Designing a nanobody against archaeal RadB

The target is RadB, a DNA repair and recombination protein from Archaea. The site spans helices, strands and loops, and mixes charged side chains with aromatic and aliphatic ones.

Target sequence: MDTRIGTGSDLFDELLAGGYEKDVITTVYGPAGSGKTNLCLMLMAAFSGKKTIVFIDTEGSFSLERLKQITPDYEAVMSKSIFFKPTNFEEQKEIFSKLKEVVEENIGLVILDSVAMLYRLEMGKSKDVYNVNKELGIQLSYLSEIARKKNIPVVVTNQVYSDFDNKDKVRMVGGDLLKYSSKCLIELQKVNGARTAILKKHRSLPDGKQIFFKIINEGIKKVEEKN

Starting nanobody (VHH): ELQLVESGGGLVQAGGSLTVSCAASGSTFSDYNVGWSRQAPGKERELVAEISKRGNTKYADTVKGRFTISRDNAKNTLYLQMNSLKPEDTAMYYCAADREGGGDLGGYDYWGQGTQVTVSG

Predicted starting complex, target first:
């Protein structure tokens, strides 16, 4: 219990045997509309105590109006949160320099929504793709270091694309860097008007466990798999 | 660790043909999905042609019918045969590889440094 932090959902707490692990990166990945940002906001709302929440929003998806729907305590959540809103990959890189300063503070949670969107845009524009890929690796290594040294959860979200050989399968942007940096991988899917979360990797839990849910005003709601 | 080195770039007249190659070393080439991307001056990088470790191919619409990707696992080499070249094909051409990825630029972890193809006329 002391090694985990609640997700803000009894259903996701069940999937993860109590919640997100401290000291590791958890990656939540899936297509647009699959619930990634909702999970980030639910985690913010559930985060207790006076330690600082760091929220890095590359998607522009954070909404105070949405947070108000999830928790009546939104003012307290906002008062302990530091937001970064980078618009390009260089600005994202600069945030990691600022995180060194914030790690000297009383940080309790880091959320990055999403980790690879600006990386992928930079891959399209840069003449130096090798160094763009290397920089993403440096950032992920640093997030791992923060999680371990401060004993806090780091939760990142990520985009997907269709697998080359199997169009029913998705792959994460950033490939092996994300796969090996994260000790927990949760795949979100959209299925017939509902959502599925599948545990793909965990240090102590078997892979393949899944849950079914809908996004509602107050967060998420359990749904049974249709017959 | 996989290393990728492109060659065969150069100057060619419009309507001509050119083959670029990518030599792989330092790992088992047949375990990788591989592909070609290109970046023209002032434009975004785009995937041009890809071939999976199972042999499936995919082409950008802009090169379909003109370009052919192939691989020779015995020689650890990836090829791109480019026919009916247009000035718009002028770009730096990059080889890319990944054990699992493909279909997107962000799905490749290994990259070469590129070979320049310039189409005049």
């Amino acid at each position: 219990m002391d090694t985990r932090i609640g997700t803000g959902s009894d259903l996701f707490d069940e999937l993860l045997a109590g919640g997100y692990e401290k000291d590791v990166i958890t990656t939540v990945y899936g297509p647009a509309g699959s619930g990634k940002t909702n999970l980030c906001l639910m985690l913010m709302a559930a985060f207790s105590g006076k330690k600082t929440i760091v929220f890095i929003d590359t998607e522009g998806s954070f909404s105070l109006e949405r947070l108000k729907q999830i928790t009546p305590d939104y003012e307290a959540v906002m008062s302990k949160s530091i937001f970064f809103k980078p618009t390009n990959f260089e600005e994202q890189k600069e945030i990691f320099s600022k995180l060194k300063e914030v790690v000297e503070e009383n940080i309790g949670l880091v959320i990055l929504d999403s980790v690879a969107m600006l990386y992928r845009l930079e891959m399209g524009k840069s003449k130096d793709v090798y160094n763009v890929n290397k920089e993403l690796g440096i950032q992920l290594s640093y997030l791992s270091e923060i999680a371990r040294k401060k004993n806090i959860p780091v939760v990142v979200t990520n985009q997907v694309y269709s697998d080359f050989d199997n169009k029913d399968k998705v792959r994460m942007v950033g490939g092996d860097l994300l796969k090996y940096s994260s000790k927990c991988l949760i795949e979100l899917q959209k299925v017939n008007g509902a959502r599925t979360a599948i545990l793909k990797k965990h240090r102590s839990l078997p892979d393949g466990k899944q849950i079914f849910f809908k996004i509602i005003n107050e967060g998420i709601k359990k749904v049974e798999e249709k017959n | 660790e996989l290393q990728l080195v492109e060659s065969g770039g150069g100057l060619v007249q419009a309507g001509g043909s050119l083959t670029v190659s990518c030599a792989a070393s330092g790992s088992t080439f047949s375990d990788y999905n591989v592909g070609w991307s290109r970046q023209a001056p002032g434009k975004e990088r785009e995937l041009v042609a890809e071939i999976s470790k199972r042999g499936n191919t995919k082409y950008a619409d802009t090169v379909k019918g003109r370009f052919t990707i192939s691989r020779d696992n015995a020689k650890n080499t990836l090829y791109l045969q480019m026919n009916s070249l247009k000035p718009e094909d002028t770009a730096m051409y990059y080889c890319a590889a990944d054990r699992e990825g493909g279909g997107d630029l962000g799905g490749y972890d290994y990259w070469g440094q590129g070979t320049q193809v310039t189409v005049s006329g």

Residues are numbered sequentially along each chain. At the start, the binder's CDR2 meets target F164 and D165, its CDR3 reaches across target R120, Y161, R171 and D176, and its framework rests against the stretch from target M123 to V129. All structures and binding changes here come from computer prediction, and none is measured. Each mutant is made from the current lead, the best design so far, and compared with it.

1. Q: Binder E50 lies against target F164, and G101 grazes target Y161. Binder D104 contacts target Y161 and forms a salt bridge with R120, while L105 rests on target R120 and M123. Is E50→D/G101→R/D104→N/L105→Y likely to gain or lose affinity? A: Likely to lose a great deal, so the starting design stays. The mutant cannot be placed reliably on the target. Removing an acid and adding a base near target arginines may hurt, but no single mutation can be blamed.

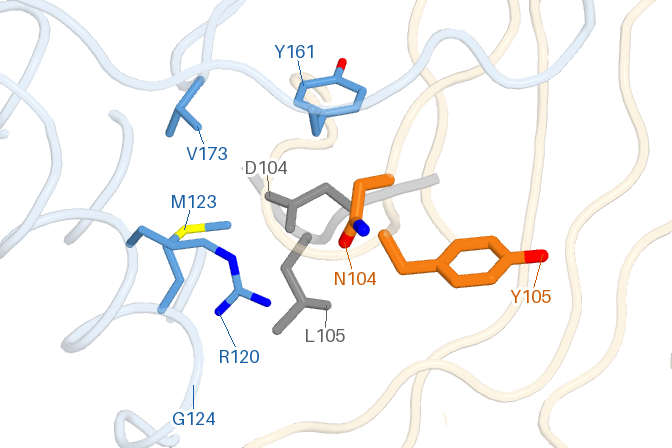
D104→N/L105→Y laid onto the earlier pose near target R120, M123 and Y161, with old side chains gray, new ones orange and target residues blue. In every panel, a dashed line is a polar contact in that particular model; only those that persist from model to model count as bonds in the text.

2. Q: In CDR3, G103 brushes target Y161, L105 contacts target R120 and M123, and G106 and D109 hydrogen-bond to the backbones of target G174 and D176, respectively. Would G103→F/L105→Y/G106→F/D109→Y bind more weakly or more strongly? A: Probably neither; predicted binding is roughly equal, and the lead stays. Binder F103 meets target Y161 and F164, and Y105 meets target M123 and G124. Binder F106 keeps its backbone bond while covering target R120, Y161 and V173, and Y109 reaches target N133 and L177. Binder D104 loses its salt bridge and packing, which may offset the new aromatic contacts.

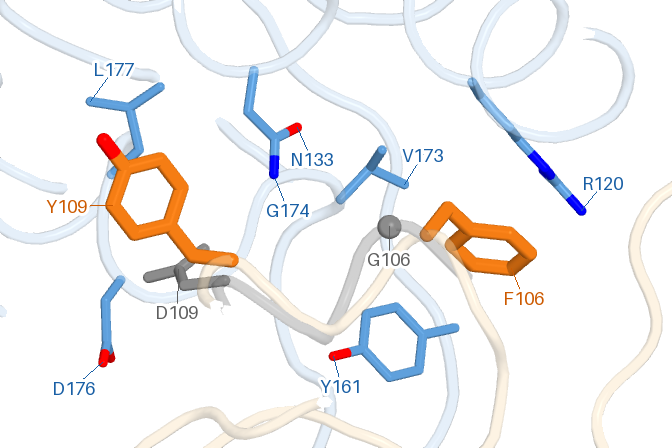
G106→F/D109→Y with target R120, N133, Y161, V173 and L177.

3. Q: Binder G107, in CDR3, only skims target Y161. Does G107→V weaken or strengthen predicted binding? A: It weakens it greatly and is dropped. No dependable pose emerges. The faint original contact does not explain this, though the loop may need glycine's small size or backbone freedom.

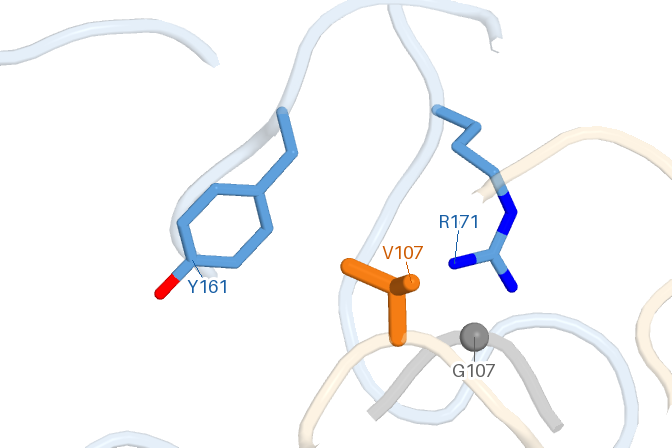
G107→V with target Y161 and R171.

4. Q: Binder D104 sits against target Y161 and pairs its charge with target R120. Is D104→L expected to raise affinity? A: No, predicted affinity falls sharply, and the lead is unchanged. The binding geometry becomes uncertain. Leucine branches like aspartate but offers the arginine no negative charge, a plausible cause.

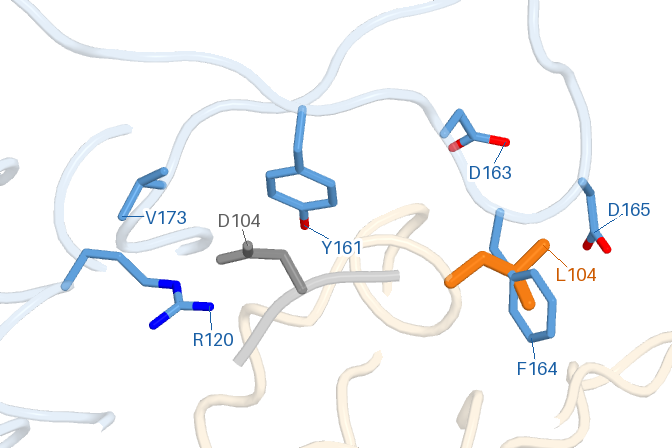
D104→L laid onto the earlier pose, with target R120, Y161 and V173.

5. Q: D104→I puts a beta-branched hydrocarbon in place of the same CDR3 partner of target R120 and Y161. Assess whether it is likely to gain or lose affinity. A: A large loss is predicted, so aspartate stays. The complex has no trustworthy arrangement. With leucine faring similarly, hydrophobic bulk seems a poor substitute for the acid here.

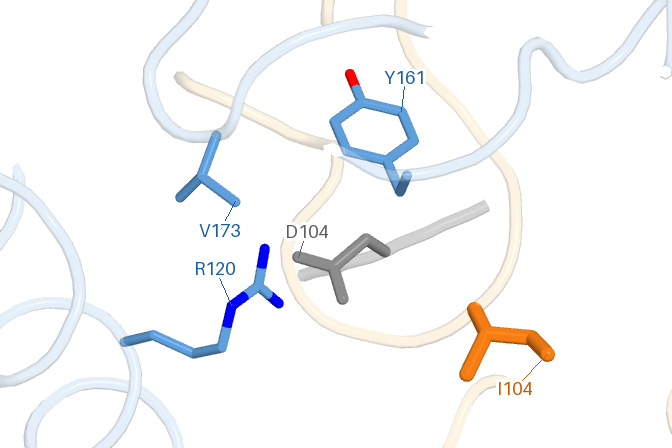
D104→I with target R120, Y161 and V173.

6. Q: In CDR2, N56 hydrogen-bonds to target D165 and K58 leans on target F164. In CDR3, G102 grazes target Y161, S162 and F164, and L105 contacts target R120 and M123. Would N56→S/K58→R/G102→F/L105→R bind more weakly or more strongly than the current lead? A: Much more weakly, by prediction, and the set is discarded. No clear pose is found. Binder R105 might repel target R120, but this mutant cannot separate the mutations.

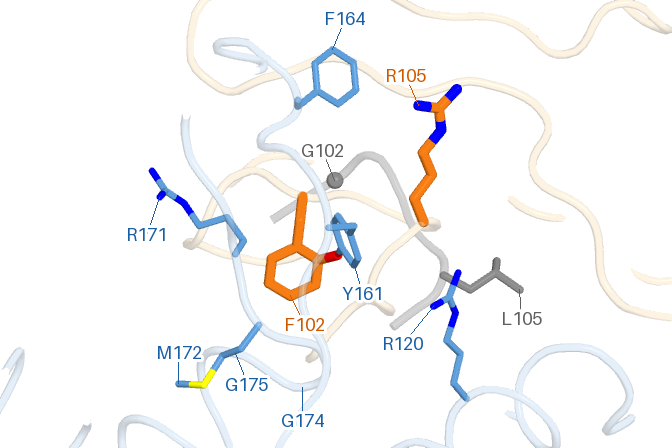
G102→F/L105→R with target R120, Y161, F164 and R171.

7. Q: Binder G101, in CDR3, makes only glancing contact with target Y161. Does G101→M weaken or strengthen binding? A: It greatly weakens modelled binding, so glycine stays. The nanobody's placement is unresolved, and the contacts give no explanation. A long side chain might disturb the loop's shape.

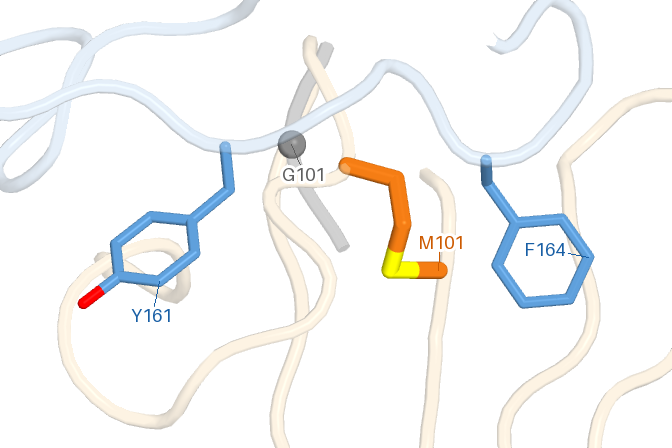
G101→M with target Y161 and F164.

8. Q: Binder G106 shares a backbone hydrogen bond with target G174. Is G106→K a gain-of-affinity mutation? A: No, computed affinity drops steeply, and the lead stands. There is no reliable pose to inspect. Phenylalanine was accommodated here in mutant 2, so positive charge near target R120 is a likelier problem than size alone.

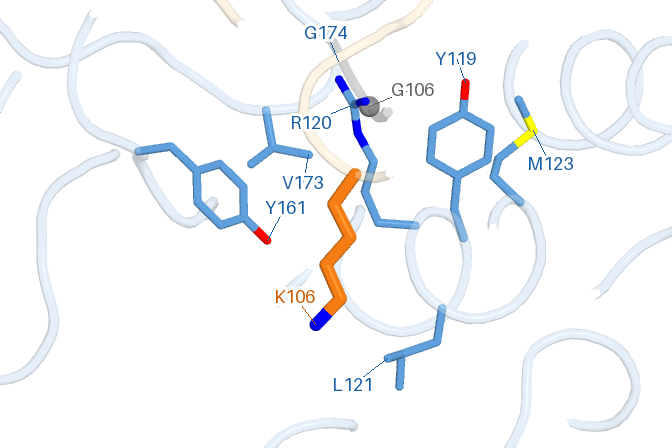
G106→K with target R120, Y161, V173 and G174.

9. Q: Binder E100 and D104 form salt bridges with target R171 and R120, respectively. Binder L105 touches target R120 and M123, and D109 bonds to the backbone of target D176, close to its like charge. Assess whether E100→F/D104→I/L105→R/D109→L is likely to gain or lose affinity. A: It is predicted to lose heavily, and nothing is carried forward. The mutant finds no convincing position. D104→I was damaging alone and could suffice, so little can be concluded about the others.

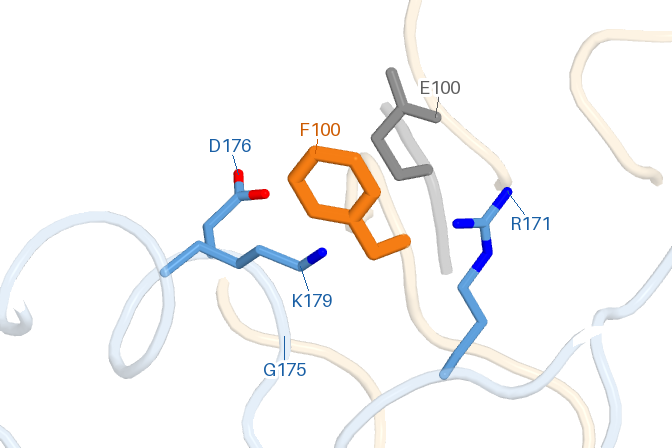
E100→F with target R171, G175, D176 and K179.

10. Q: Binder S52 contacts target F164 and hydrogen-bonds to D165, which binder R54 just reaches. Binder L105 lies on target R120 and M123, and G106 bonds to target G174. Would S52→I/R54→Y/L105→V/G106→D bind more weakly or more strongly? A: Far more weakly, the prediction says, so the lead is retained. Its contacts cannot be assigned with confidence. Losing polar partners for target D165 may contribute, as may either CDR3 mutation.

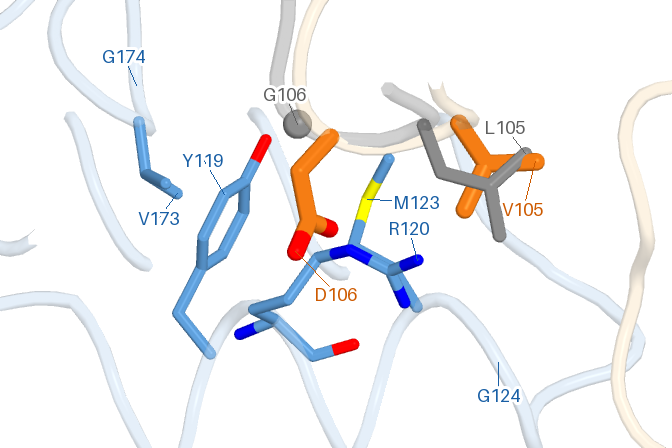
L105→V/G106→D laid onto the earlier pose, with target R120, M123 and G174.

11. Q: Binder D98, in CDR3, sits close to another acid, target D176. Does D98→S weaken or strengthen binding? A: It strengthens predicted binding, and this mutant becomes the current lead. Serine touches target D176 only lightly, while binder D109 now settles against target G175 and D176. Relief of charge repulsion probably lets the loop sit closer.

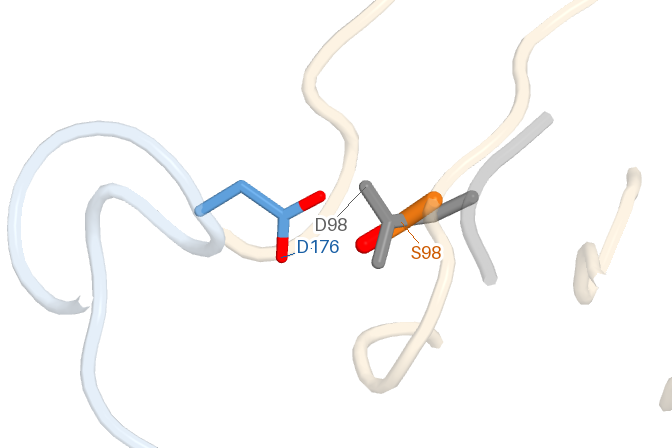
D98→S with target D176.

12. Q: Binder E50 rests on target F164, which binder T57 only brushes, and the backbone of binder G102 bonds to target Y161. Binder D109 contacts target G175 and bonds to the backbone of D176, acid beside acid. Is E50→D/T57→R/G102→L/D109→L a gain-of-affinity combination? A: Yes, predicted affinity improves, and all four mutations join the lead. Binder D50 and R57 keep the old contacts, while L102 adds packing against target F164 and R171. Binder L109 fits against target N133, D176 and L177, with a backbone bond to N133. Binder S98 gains a hydrogen bond to target D176, though E100 loses its salt bridge to target R171. Trading another repelled acid for hydrophobic contact may help, but this mutant alone cannot assign credit.

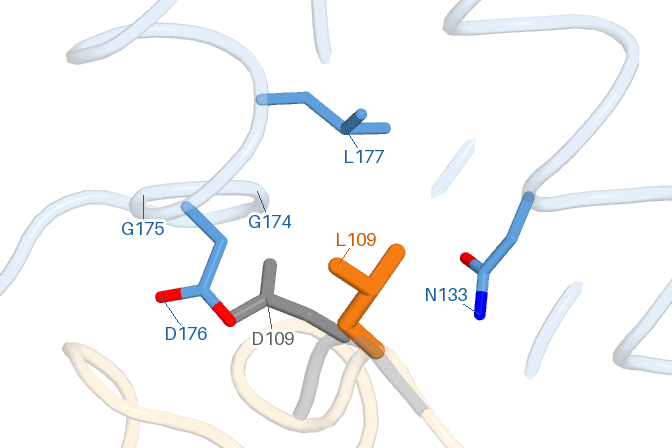
D109→L with target N133, D176 and L177.

13. Q: Binder L109 now lies against target N133, D176 and L177. Assess whether the reversal L109→D is likely to gain or lose affinity. A: A large loss is expected, so leucine stays. No secure pose remains. This isolates position 109 as important in the current lead, probably because leucine supplies packing without repelling target D176. Earlier leads did dock with aspartate, so the size of the penalty may depend on the accompanying mutations.

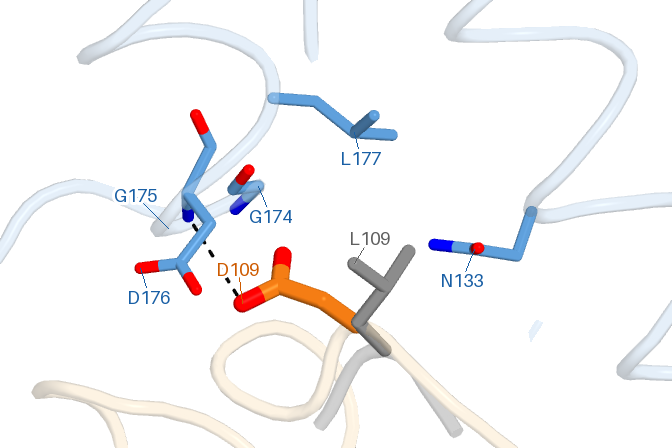
L109→D with target N133, D176 and L177.

14. Q: Binder L105 nestles against target R120 and M123. Would L105→R bind more weakly than the current lead, or more strongly? A: Much more weakly, as modelled, and it is not kept. The bound arrangement is left in doubt. A positive charge probably suits neither the target's arginine nor its methionine, whereas uncharged tyrosine was tolerated within mutant 2.

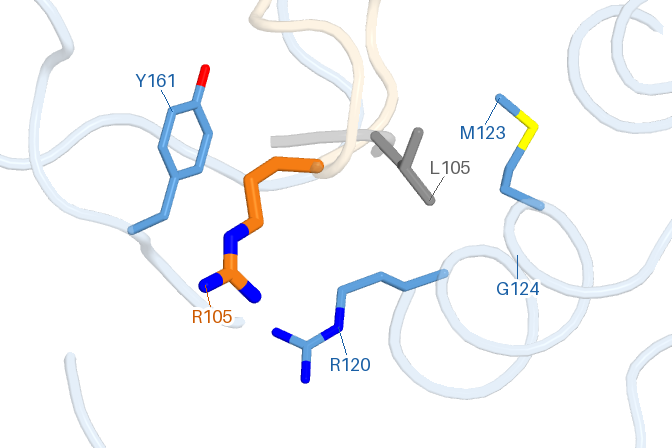
L105→R with target R120, M123, G124 and Y161.

15. Q: Binder S52 hydrogen-bonds to target D165, and G106 to target G174. Binder E100 makes backbone bonds to target R171 and D176 and a salt bridge with K179, while D104 pairs with target R120. Does S52→R/E100→W/D104→F/G106→M weaken or strengthen binding? A: It severely weakens predicted binding, and the lead holds. No credible pose results. Bulky neutral residues replace both salt-bridging acids, a plausible cause given the single mutations at 104, though individual effects are unknown.

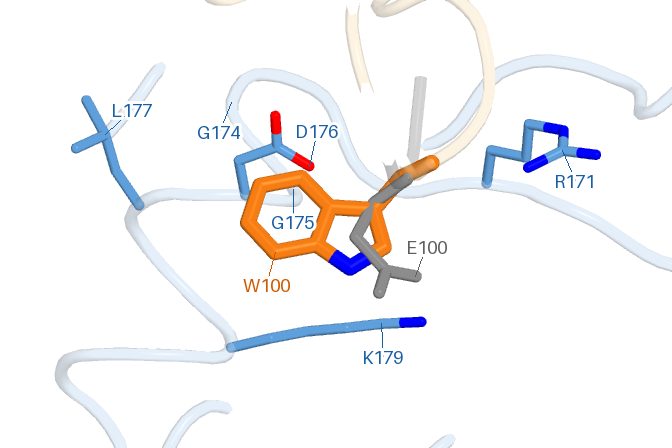
E100→W laid onto the earlier pose, with target R171, D176 and K179.

16. Q: Binder K58, in CDR2, leans on target F164. Is K58→R a gain-of-affinity mutation? A: Yes, computed affinity improves, making this the current lead. Arginine still contacts target F164, and its flat guanidinium group may suit the ring better. Nearby, binder S52 gains packing against target D165 and R54 bonds to that residue's backbone, so some benefit may be indirect. Framework E44 loses its contact with target K125.

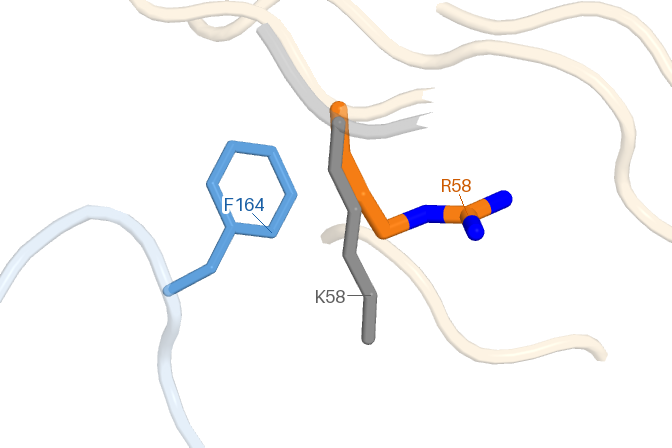
K58→R with target F164.

17. Q: Binder L102 touches target F164, D165 and R171, and its backbone bonds to target Y161. Assess whether L102→G is likely to gain or lose affinity. A: Likely neither; predicted affinity holds, and the lead keeps leucine. Glycine preserves the backbone bond. Binder S52 shifts its packing from target D165 to F164, and R54 loses its bond to the target D165 backbone. The leucine side chain apparently adds little despite its contacts.

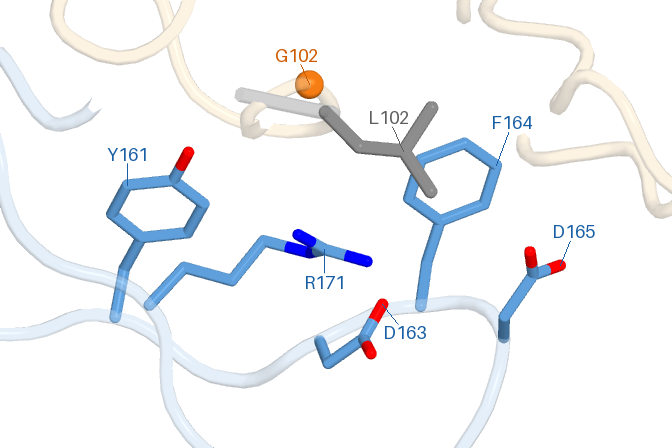
L102→G with target Y161, F164, D165 and R171.

The best design is mutant 16, which carries E50→D/T57→R/K58→R/D98→S/G102→L/D109→L. It is predicted to bind far better than the start, with a confidently modelled interface.

Final sequence: ELQLVESGGGLVQAGGSLTVSCAASGSTFSDYNVGWSRQAPGKERELVADISKRGNRRYADTVKGRFTISRDNAKNTLYLQMNSLKPEDTAMYYCAASREGLGDLGGYLYWGQGTQVTVSG

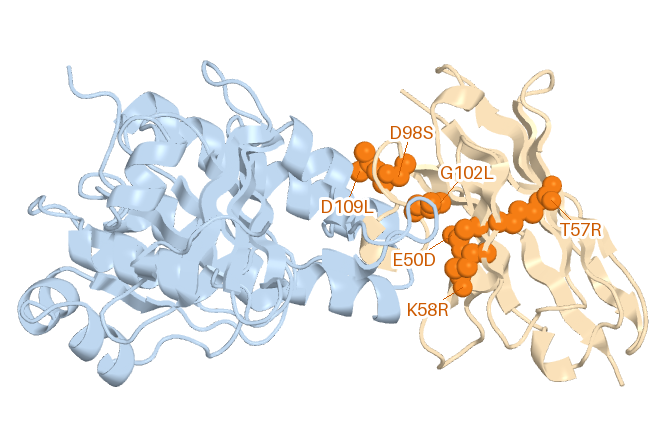
The final complex, with the target pale blue, the binder pale orange and side chains that differ from the start as orange spheres.

For this target, the predictions favor uncharged binder residues at two positions near target D176: a small polar serine at 98, and leucine at 109, which also reaches target N133 and L177. They prefer arginine to lysine at 58, against target F164, while binder S52, R54 and N56 supply polar partners for target D165. Binder acids remain where they meet target bases, D104 with R120 and E100 with K179. Backbone bonds from binder 102 and 106 hold target Y161 and G174, and framework Q39, E44, R45 and W111 cover the stretch from target M123 to V129. The side chain at 102 seems optional, and D50 and R57 are never tested alone.

The predictions argue against aspartate at binder 98 or 109, positive charge at 105 or 106, and hydrophobic replacements for D104. They also favor keeping glycine at 101 and 107, where methionine and valine, respectively, are costly even though the glycines hardly contact the target.